Researcher: The target is the uncharacterized FAD-binding protein C1783.01 from Schizosaccharomyces pombe: YGIFAAPILDVRVLTNPGAVKRTYNLCLDISKYPLLEGKDWKIGGSFGIMPPNSDAEVLHLAHLLKIPQHELYVTKVLRTNGGRWPTIWGEDKPRCLYTSLYHIFKWCSDFISKPPTKSLIRLLAEHTLNPVEKSVLLALSDFRQDESYCRICTQSCVTLPDILEAFPSCHPPVDHLISALPQLMPRWYSISNDPSLANKRLEMAFTVQEYHSPNGQSRTGICTGFLEDLALAFLKARHDGSLANKKFTVPMFRGVQQNPFAK

The starting antibody Fv, numbered sequentially along each chain, is: VH: EVQLVQSGAEVKKPGESLRISCKGSGYTFTEYYMHWVRQAPGQGLEWMGGISPNSGGTGYNQKFKGRVTISADKSISTAYLQWSSLKASDTAMYYCARGYDLGYEQSWFDPWGQGTLVTVSS VL: AIQLTQSPSSLSASVGDRVTITCSATQSLSYMHWYLQKPGQSPQLLIYLGSDRASGVPDRFSGSGSGTDFTLKISRVEAEDVGVYYCMQSLQYPWTFGQGTKVEIK

Computed backbone of the complex, before any changes:
């Protein structure tokens, strides 16, 4: 199934006074979600959300890669080798994609939620002109030892943009970079109501995931940060009476719940 | 018209218990948080804590945790602030306030109750 | 906890004067909320979400600022504006108020 843009019908703040973590309830309109005959929504079932990277993060990465802003939106033809490019489970055949660098960075590439892999760091090292910077990147990518990589990249929550800022002589080819980046993966959520009894409305709760960057700045998880930004904008628009002028949707798809007794 | 009406002034001795009330009208009580704010004589405002009337979930300023209990009865649209053992330092004006909560950093109070003066003296 | 410091602590103004009250926070905020407590009354909302006026609040009241520094302005003070003004933050529990600014009208 393709990704469905589910309209947000309601947002409730579930965070109690004094709580350390922020929690929200979303009510989504799934009345137009395409279902196969005999496959209906089930209470306790799951669904996936495809969280995009923020525009600010995409533009920042493009700046660090020295991609002119107008070139970011140019439609390109990309050939996939199957299974590596943005597909929703089951697409494994090579094909041509007609897309832009903006859409790839926005929807397809995970350059924020995970530290760069050693193989990605080696690609960066191969395209670094300064010998001192190159030697540091080669040391980080050394498969024979993990101490430096774990301490610097994993434990400090380092991202690709952080490395590009720290190593200004690093200029990787964008097409090689895209091939080396992990694909953005969906985040899975439980359905908290029975949508068949609730006029095809799906309810879910989420807690905002927070962590700190190497600079000590507070950052949110990609999916829960995206959902919170939508929730805050929805709540403000409803308070201001501007809700009808705005469109709030969550890109989602139905999960398949495996029955453990079906054997 | 949205109104918060608090119970009348109280004069108590140290060690006594007390429960004061705040009744909301003119709005759906369970759709808004209720907060309690203290003002000692001649002093500023201190947030004491709040409650979600719908869920019963509460939170407290650490300064007052264990000293007071906040509760609500949604069937009569009323919130409560309760002490099990008053101290002379509890002498203050106590306000309830309806909380708008539109998410992270988007919360404020409107309206406030008229206040309940609590005097604790030997 | 986030501490809010108002300046000045008190002031005396004539009707028609411009009054400026500042609120400085120990942490960066997106929004400040402002309340007025008139003599013998409970606090009332003036400004929420930094610059939005509460219902019935005259347009002579305005709020501005970001980061750690926020400002409430009264463009032309009137006799009814007497009282103590408080800023409040709702970024981090416990929510906190400034110490207050007493405004007197000559």
């Amino acid at each position: 199934y393709g990704i469905f843009a589910a309209p947000i019908l309601d947002v409730r703040v579930l965070t109690n006074p004094g709580a350390v973590k922020r929690t929200y309830n979303l009510c989504l309109d799934i009345s137009k979600y395409p279902l196969l005959e005999g496959k209906d929504w089930k209470i306790g079932g799951s669904f996936g959300i495809m969280p995009p990277n923020s525009d600010a993060e995409v533009l920042h990465l493009a700046h660090l890669l020295k991609i002119p802003q107008h070139e970011l939106y140019v439609t390109k033809v990309l050939r996939t080798n199957g299974g590596r490019w943005p597909t929703i489970w089951g697409e494994d055949k090579p094909r041509c994609l007609y897309t832009s660098l903006y859409h790839i960075f926005k929807w397809c590439s995970d350059f924020i939620s995970k530290p760069p892999t050693k193989s990605l760091i080696r690609l960066l090292a191969e395209h670094t002109l300064n010998p001192v910077e190159k030697s540091v990147l080669l040391a980080l990518s050394d498969f024979r030892q993990d101490e430096s990589y774990c301490r610097i990249c994993t434990q400090s929550c380092v991202t690709l943009p952080d490395i590009l800022e720290a190593f200004p002589s690093c200029h990787p080819p964008v097409d090689h970079l895209i091939s080396a980046l992990p694909q953005l993966m969906p985040r899975w959520y439980s359905i908290s109501n029975d949508p068949s009894l609730a006029n095809k409305r799906l309810e879910m709760a989420f807690t905002v995931q927070e962590y700190h960057s190497p600079n000590g700045q507070s950052r949110t998880g990609i999916c829960t940060g995206f959902l919170e930004d939508l929730a805050l904008a929805f709540l403000k628009a409803r308070h201001d009476g501007s809700l009808a002028n705005k469109k709030f949707t969550v890109p989602m798809f139905r999960g398949v719940q495996q029955n453990p007794f079906a054997k | 018209e949205v109104q918060l009406v608090q119970s009348g002034a109280e004069v108590k001795k140290p060690g006594e218990s007390l429960r004061i009330s705040c009744k909301g009208s003119g709005y759906t009580f369970t759709e808004y948080y209720m907060h309690w704010v203290r003002q000692a004589p001649g002093q500023g405002l201190e947030w004491m804590g709040g409650i979600s009337p719908n869920s019963g979930g509460t939170g407290y300023n650490q300064k007052f945790k264990g000293r007071v209990t906040i509760s609500a009865d949604k069937s009569i649209s009323t919130a409560y602030l309760q002490w099990s053992s008053l101290k002379a330092s509890d002498t203050a004006m106590y306000y309830c306030a309806r909380g708008y909560d539109l998410g992270y950093e988007q919360s404020w109070f409107d309206p406030w109750g008229q206040g309940t003066l609590v005097t604790v003296s030997s | 906890a986030i501490q809010l410091t108002q300046s000045p602590s008190s002031l005396s103004a004539s009707v028609g004067d411009r009054v400026t009250i500042t609120c400085s926070a120990t942490q960066s905020l997106s929004y400040m909320h402002w309340y007025l407590q008139k003599p013998g009354q409970s606090p009332q909302l003036l400004i929420y979400l930094g610059s939005d006026r509460a219902s019935g609040v005259p347009d002579r009241f305005s709020g501005s600022g970001s980061g750690t520094d926020f400002t409430l302005k009264i463009s032309r003070v009137e006799a009814e504006d007497v009282g103590v003004y408080y800023c409040m933050q709702s970024l981090q529990y416990p929510w906190t108020f400034g110490q207050g600014t007493k405004v007197e009208i000559k």

Modeller: All structures and outcomes here are computed predictions, untested by experiment.

Researcher: What happens with heavy-chain G99S and D101I? G99 has no stable target contact, and D101 only grazes target V13.

Modeller: The modelled interface deteriorates sharply, leaving no reliable pose. Neither substitution can be blamed individually.

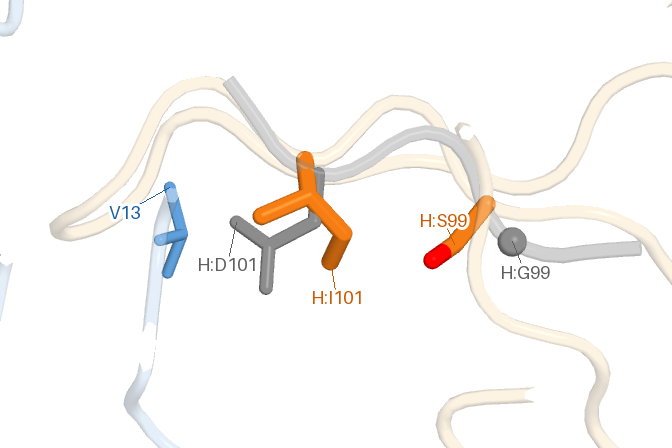
Heavy-chain D101I and G99S with target V13, showing old side chains in gray, new ones in orange and target residues in blue. Each close-up shows one of several predicted models, with close polar atoms joined by dashes; some don't hold up in repeat predictions, and the text doesn't count them.

Researcher: And heavy-chain G99S with D101P?

Modeller: Again the modelled interface deteriorates severely, and the antibody cannot be placed with confidence. Proline might distort CDR-H3, but G99S is common to both variants and remains a suspect.

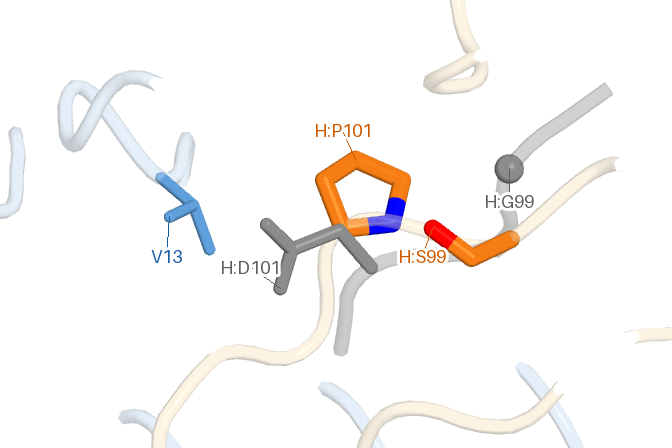
Heavy-chain D101P and G99S with target V13.

Researcher: What about heavy-chain S55T, D101M, Y104D and Q106F? S55 and D101 brush target N16 and V13, respectively. Y104 lies against target R22 and L232 and makes a backbone hydrogen bond to Y24, while Q106 also rests on L232.

Modeller: The modelled interface deteriorates greatly, with no dependable pose. Shrinking Y104 to aspartate may remove useful packing, though any of these substitutions could contribute.

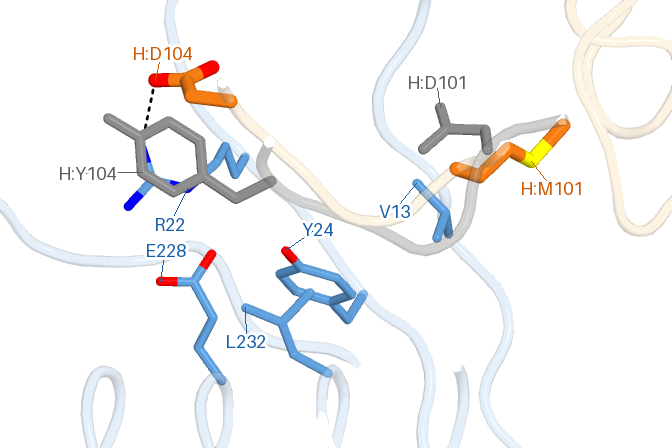
Heavy-chain Y104D and D101M with target V13, R22, Y24, E228 and L232.

Researcher: How do heavy-chain E31S, N54S and G99S fare with light-chain Q92R? None of the old residues touches the target consistently.

Modeller: The modelled interface improves, and this variant becomes the parent sequence. R92, in CDR-L3, forms a salt bridge with target E210, although it also approaches the positive R22. The serines make no lasting contacts. The bridge may help, but its effect is not isolated. G99S is tolerable here, which shifts suspicion for the earlier losses toward the nonpolar replacements of heavy-chain D101.

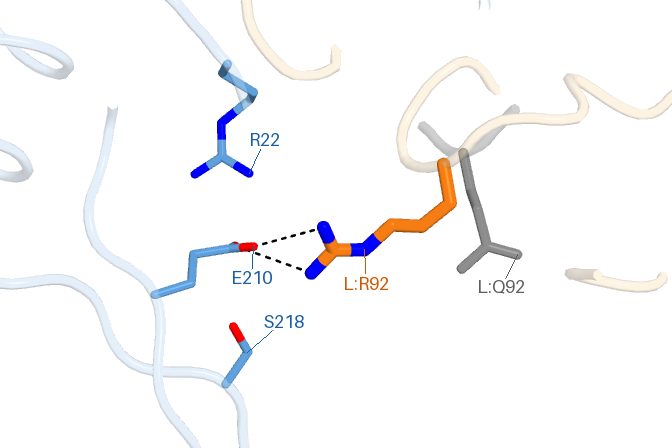
Light-chain Q92R with target R22, E210 and S218.

Researcher: What comes of heavy-chain S31E with light-chain L91Y, where neither old residue engages the target?

Modeller: The modelled interface is essentially unchanged, so the parent sequence stays. Y91 only skims target S218. Light-chain L49 loses its packing against target K236, while light-chain D52 no longer sits near the like-charged target D240, changes that may offset each other.

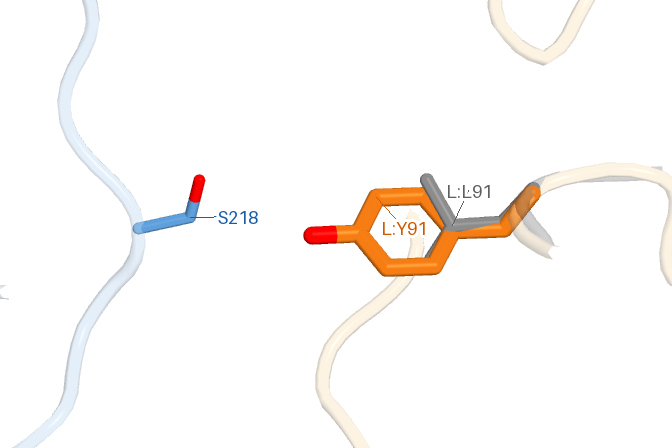
Light-chain L91Y with target S218.

Researcher: Suppose that same pair comes with light-chain Q27R, at a CDR-L1 position lacking steady contact?

Modeller: Then the modelled interface deteriorates. R27 and Y91 merely graze target S218. Elsewhere, heavy-chain S55 and light-chain R92 gain hydrogen bonds to target N16 and S218, and light-chain D52 trades proximity to D240 for a salt bridge with K236. Comparison with the previous variant implicates Q27R, but these favorable-looking contacts do not explain why.

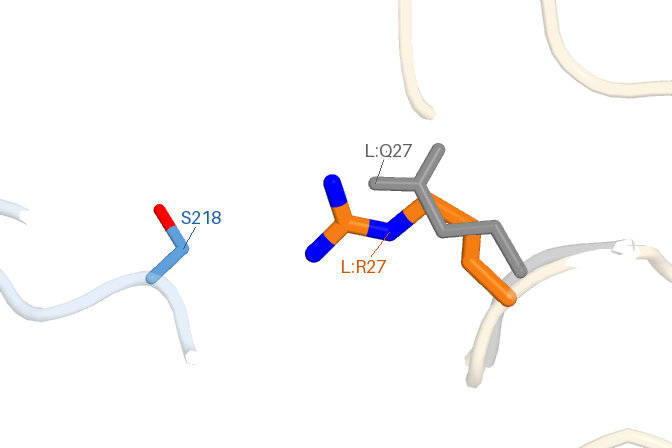
Light-chain Q27R with target S218.

Researcher: What about heavy-chain S31E, S54N and S107N? None of those serines holds a target contact.

Modeller: This combination makes the modelled interface deteriorate. The replacements form no stable contacts either, while heavy-chain D101 settles against target V13 and light-chain R92 hydrogen-bonds to S218. The cause is unclear from the contacts.

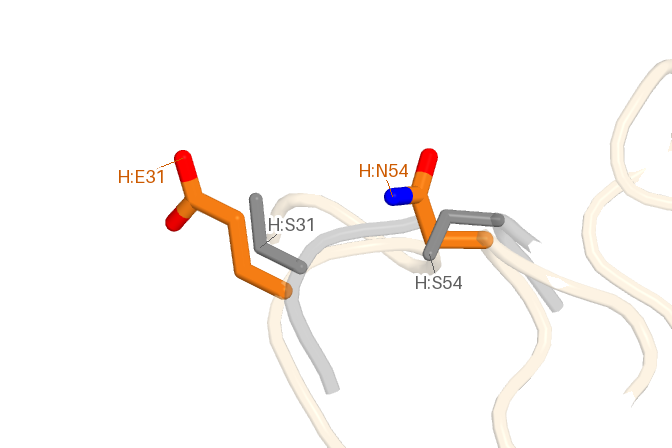
Heavy-chain S31E and S54N, with no target residue near enough to draw.

Researcher: And heavy-chain D101N alone, where the aspartate lightly touches target V13?

Modeller: The modelled interface holds about level, and the substitution is not kept. Asparagine, similar in size but uncharged, packs against V13. The hydrogen bonds to target N16 and S218 also appear, so additional contacts need not mean a better design.

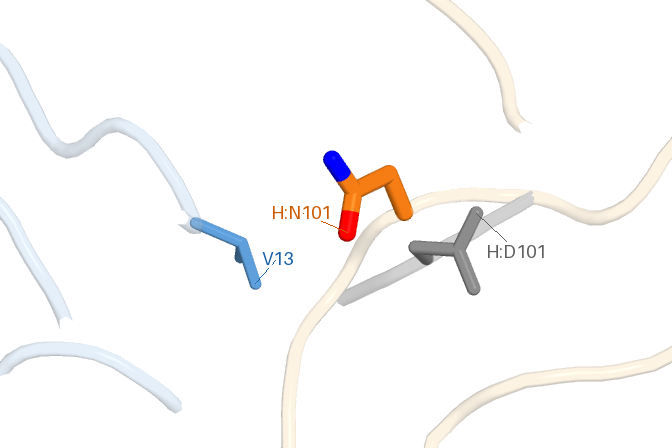
Heavy-chain D101N with target V13.

Researcher: What if heavy-chain D101N is paired with Y104R? In the parent sequence, Y104 lies against target R22, E228 and L232, with its backbone hydrogen bond to Y24.

Modeller: The modelled interface improves, and both substitutions enter the parent sequence. N101 packs against V13, while R104 preserves the tyrosine's contacts and adds a salt bridge to E228. Since D101N alone changes little, arginine probably supplies the gain, at least alongside N101. Its long side chain can maintain packing while its charged tip pairs with the glutamate, apparently outweighing repulsion from R22.

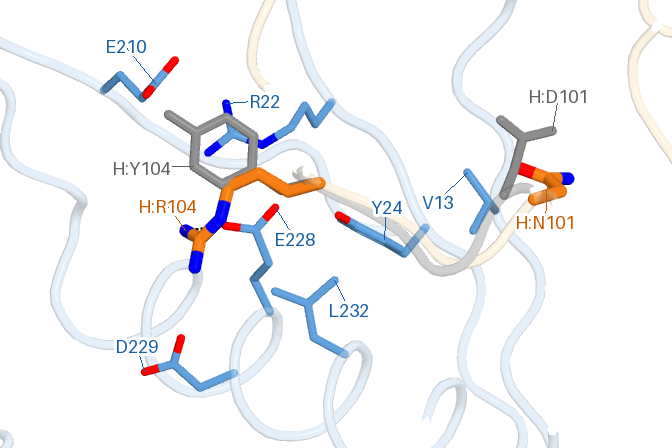
Heavy-chain Y104R and D101N with target residues including V13, R22, Y24, E228 and L232.

Researcher: How about heavy-chain Y100H and S107N with light-chain L49F and L91Y? Y100 rests on target H239 and L49 on K236, while the others lack steady contacts.

Modeller: The modelled interface improves slightly, and all four are carried forward. F49 keeps the packing against K236, H100 only brushes H239, and N107 and Y91 make no stable contact. Heavy-chain N101 gains a hydrogen bond to the backbone of target V13. That bond or the broad phenylalanine ring may help, but no single substitution can be credited.

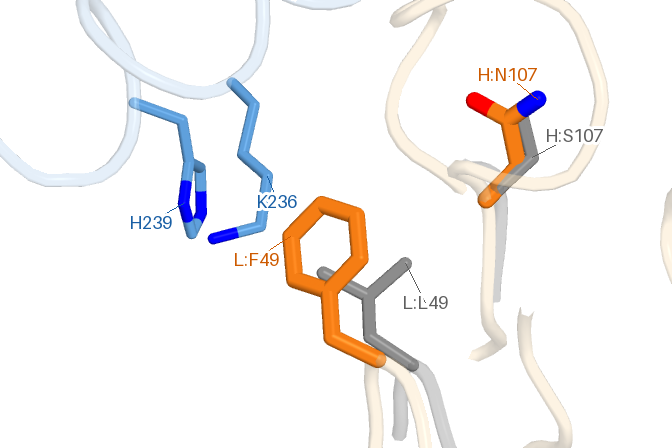
Light-chain L49F and heavy-chain S107N with target K236 and H239.

Researcher: What follows from heavy-chain S31E and S54N with light-chain R92K? The serines have no regular target partners, while R92 bridges to target E210 near R22.

Modeller: Little changes in the modelled interface overall, and the parent sequence stands. None of the new residues makes a steady contact, so lysine keeps the charge without reproducing the bridge.

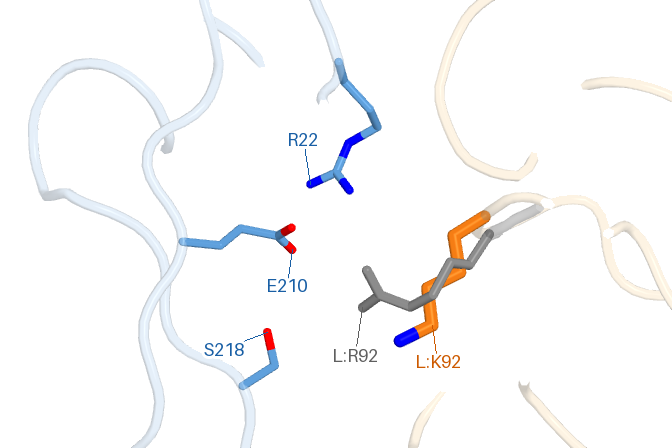
Light-chain R92K with target R22, E210 and S218.

Researcher: And light-chain Y93L? This CDR-L3 tyrosine lies against target P17 and G18.

Modeller: The modelled interface deteriorates drastically, and no trustworthy pose remains. The flat ring likely fits this proline-glycine stretch in a way that branched leucine cannot.

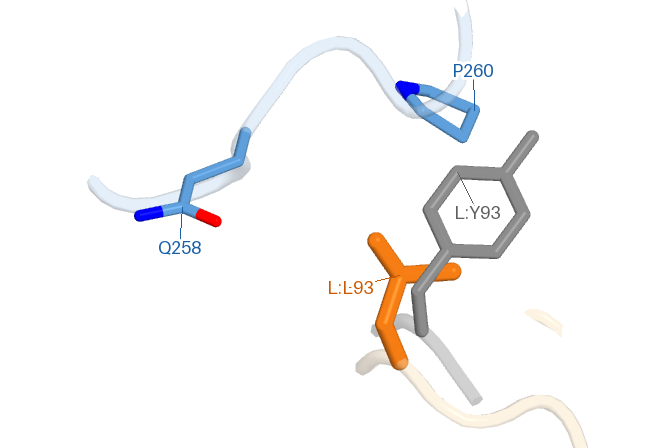
Light-chain Y93L, with the old binder laid onto the new pose and target Q258 and P260 drawn.

Researcher: What if heavy-chain S31E and S54N accompany light-chain R92Q, replacing the partner of target E210?

Modeller: The modelled interface fares about the same, leaving the parent sequence in place. None of the replacements engages the target, which suggests the E210 bridge is dispensable in this background.

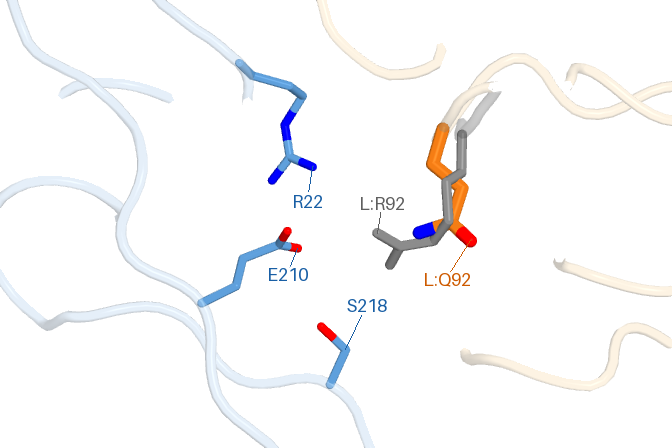
Light-chain R92Q with target R22, E210 and S218.

Researcher: What does light-chain Y48S do? This framework tyrosine only grazes target H239 in the parent sequence.

Modeller: It leaves the modelled interface roughly level and is not adopted. S48 has no stable contact. Heavy-chain N101 loses its hydrogen bond to target V13, and heavy-chain L102 its packing against L235. Perhaps in compensation, light-chain R92 hydrogen-bonds to target S218 and light-chain D52 is no longer near D240.

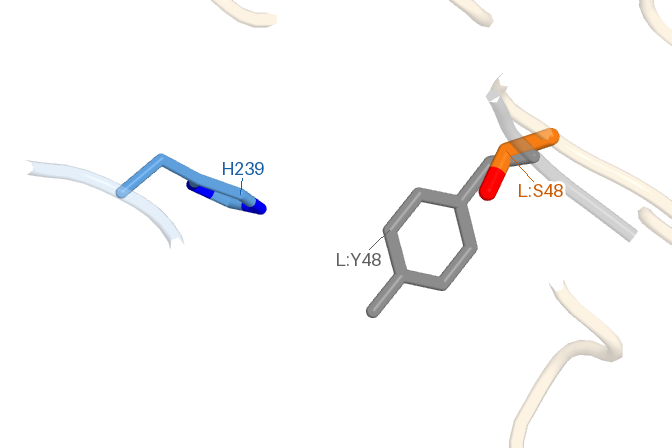
Light-chain Y48S with target H239.

Researcher: Which design is best overall?

Modeller: It carries heavy-chain E31S, N54S, G99S, Y100H, D101N, Y104R and S107N, with light-chain L49F, L91Y and Q92R. Its modelled interface is confidently predicted and improves greatly on the start: VH: EVQLVQSGAEVKKPGESLRISCKGSGYTFTSYYMHWVRQAPGQGLEWMGGISPSSGGTGYNQKFKGRVTISADKSISTAYLQWSSLKASDTAMYYCARSHNLGREQNWFDPWGQGTLVTVSS VL: AIQLTQSPSSLSASVGDRVTITCSATQSLSYMHWYLQKPGQSPQLLIYFGSDRASGVPDRFSGSGSGTDFTLKISRVEAEDVGVYYCMQSYRYPWTFGQGTKVEIK

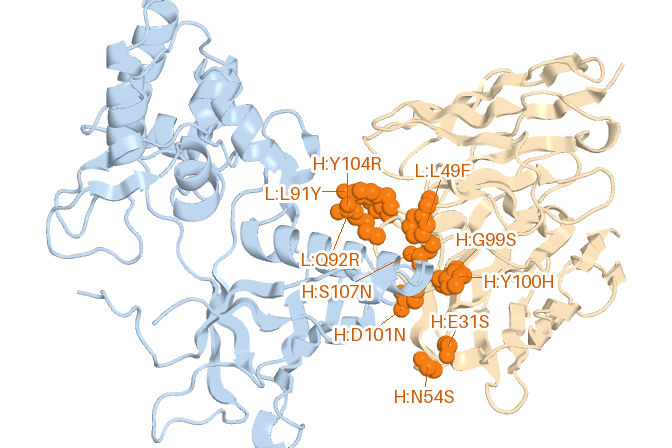
The final complex, with the target pale blue, the binder pale orange and side chains differing from the start as orange spheres.

Researcher: What does this target want from a binder?

Modeller: The predictions favor aromatic packing around target P17, from light-chain Y93 and heavy-chain Y33, with a backbone hydrogen bond from heavy-chain G59. In heavy-chain CDR-H3, they favor a long, positive arginine at 104 facing target E228, and a small polar residue, asparagine or aspartate, at 101 beside V13. Heavy-chain L102, Q106 and W108 cover the target's helical L232, L235 and H239, although these, like Y33 and G59, are never varied alone. Leucine or phenylalanine at light-chain 49 packs against target K236, while light-chain Y48 and R92 appear replaceable.

The predictions argue against light-chain Y93L and probably Q27R. Nonpolar residues at heavy-chain 101 and aspartate at 104 also look risky, though that evidence comes only from combined substitutions.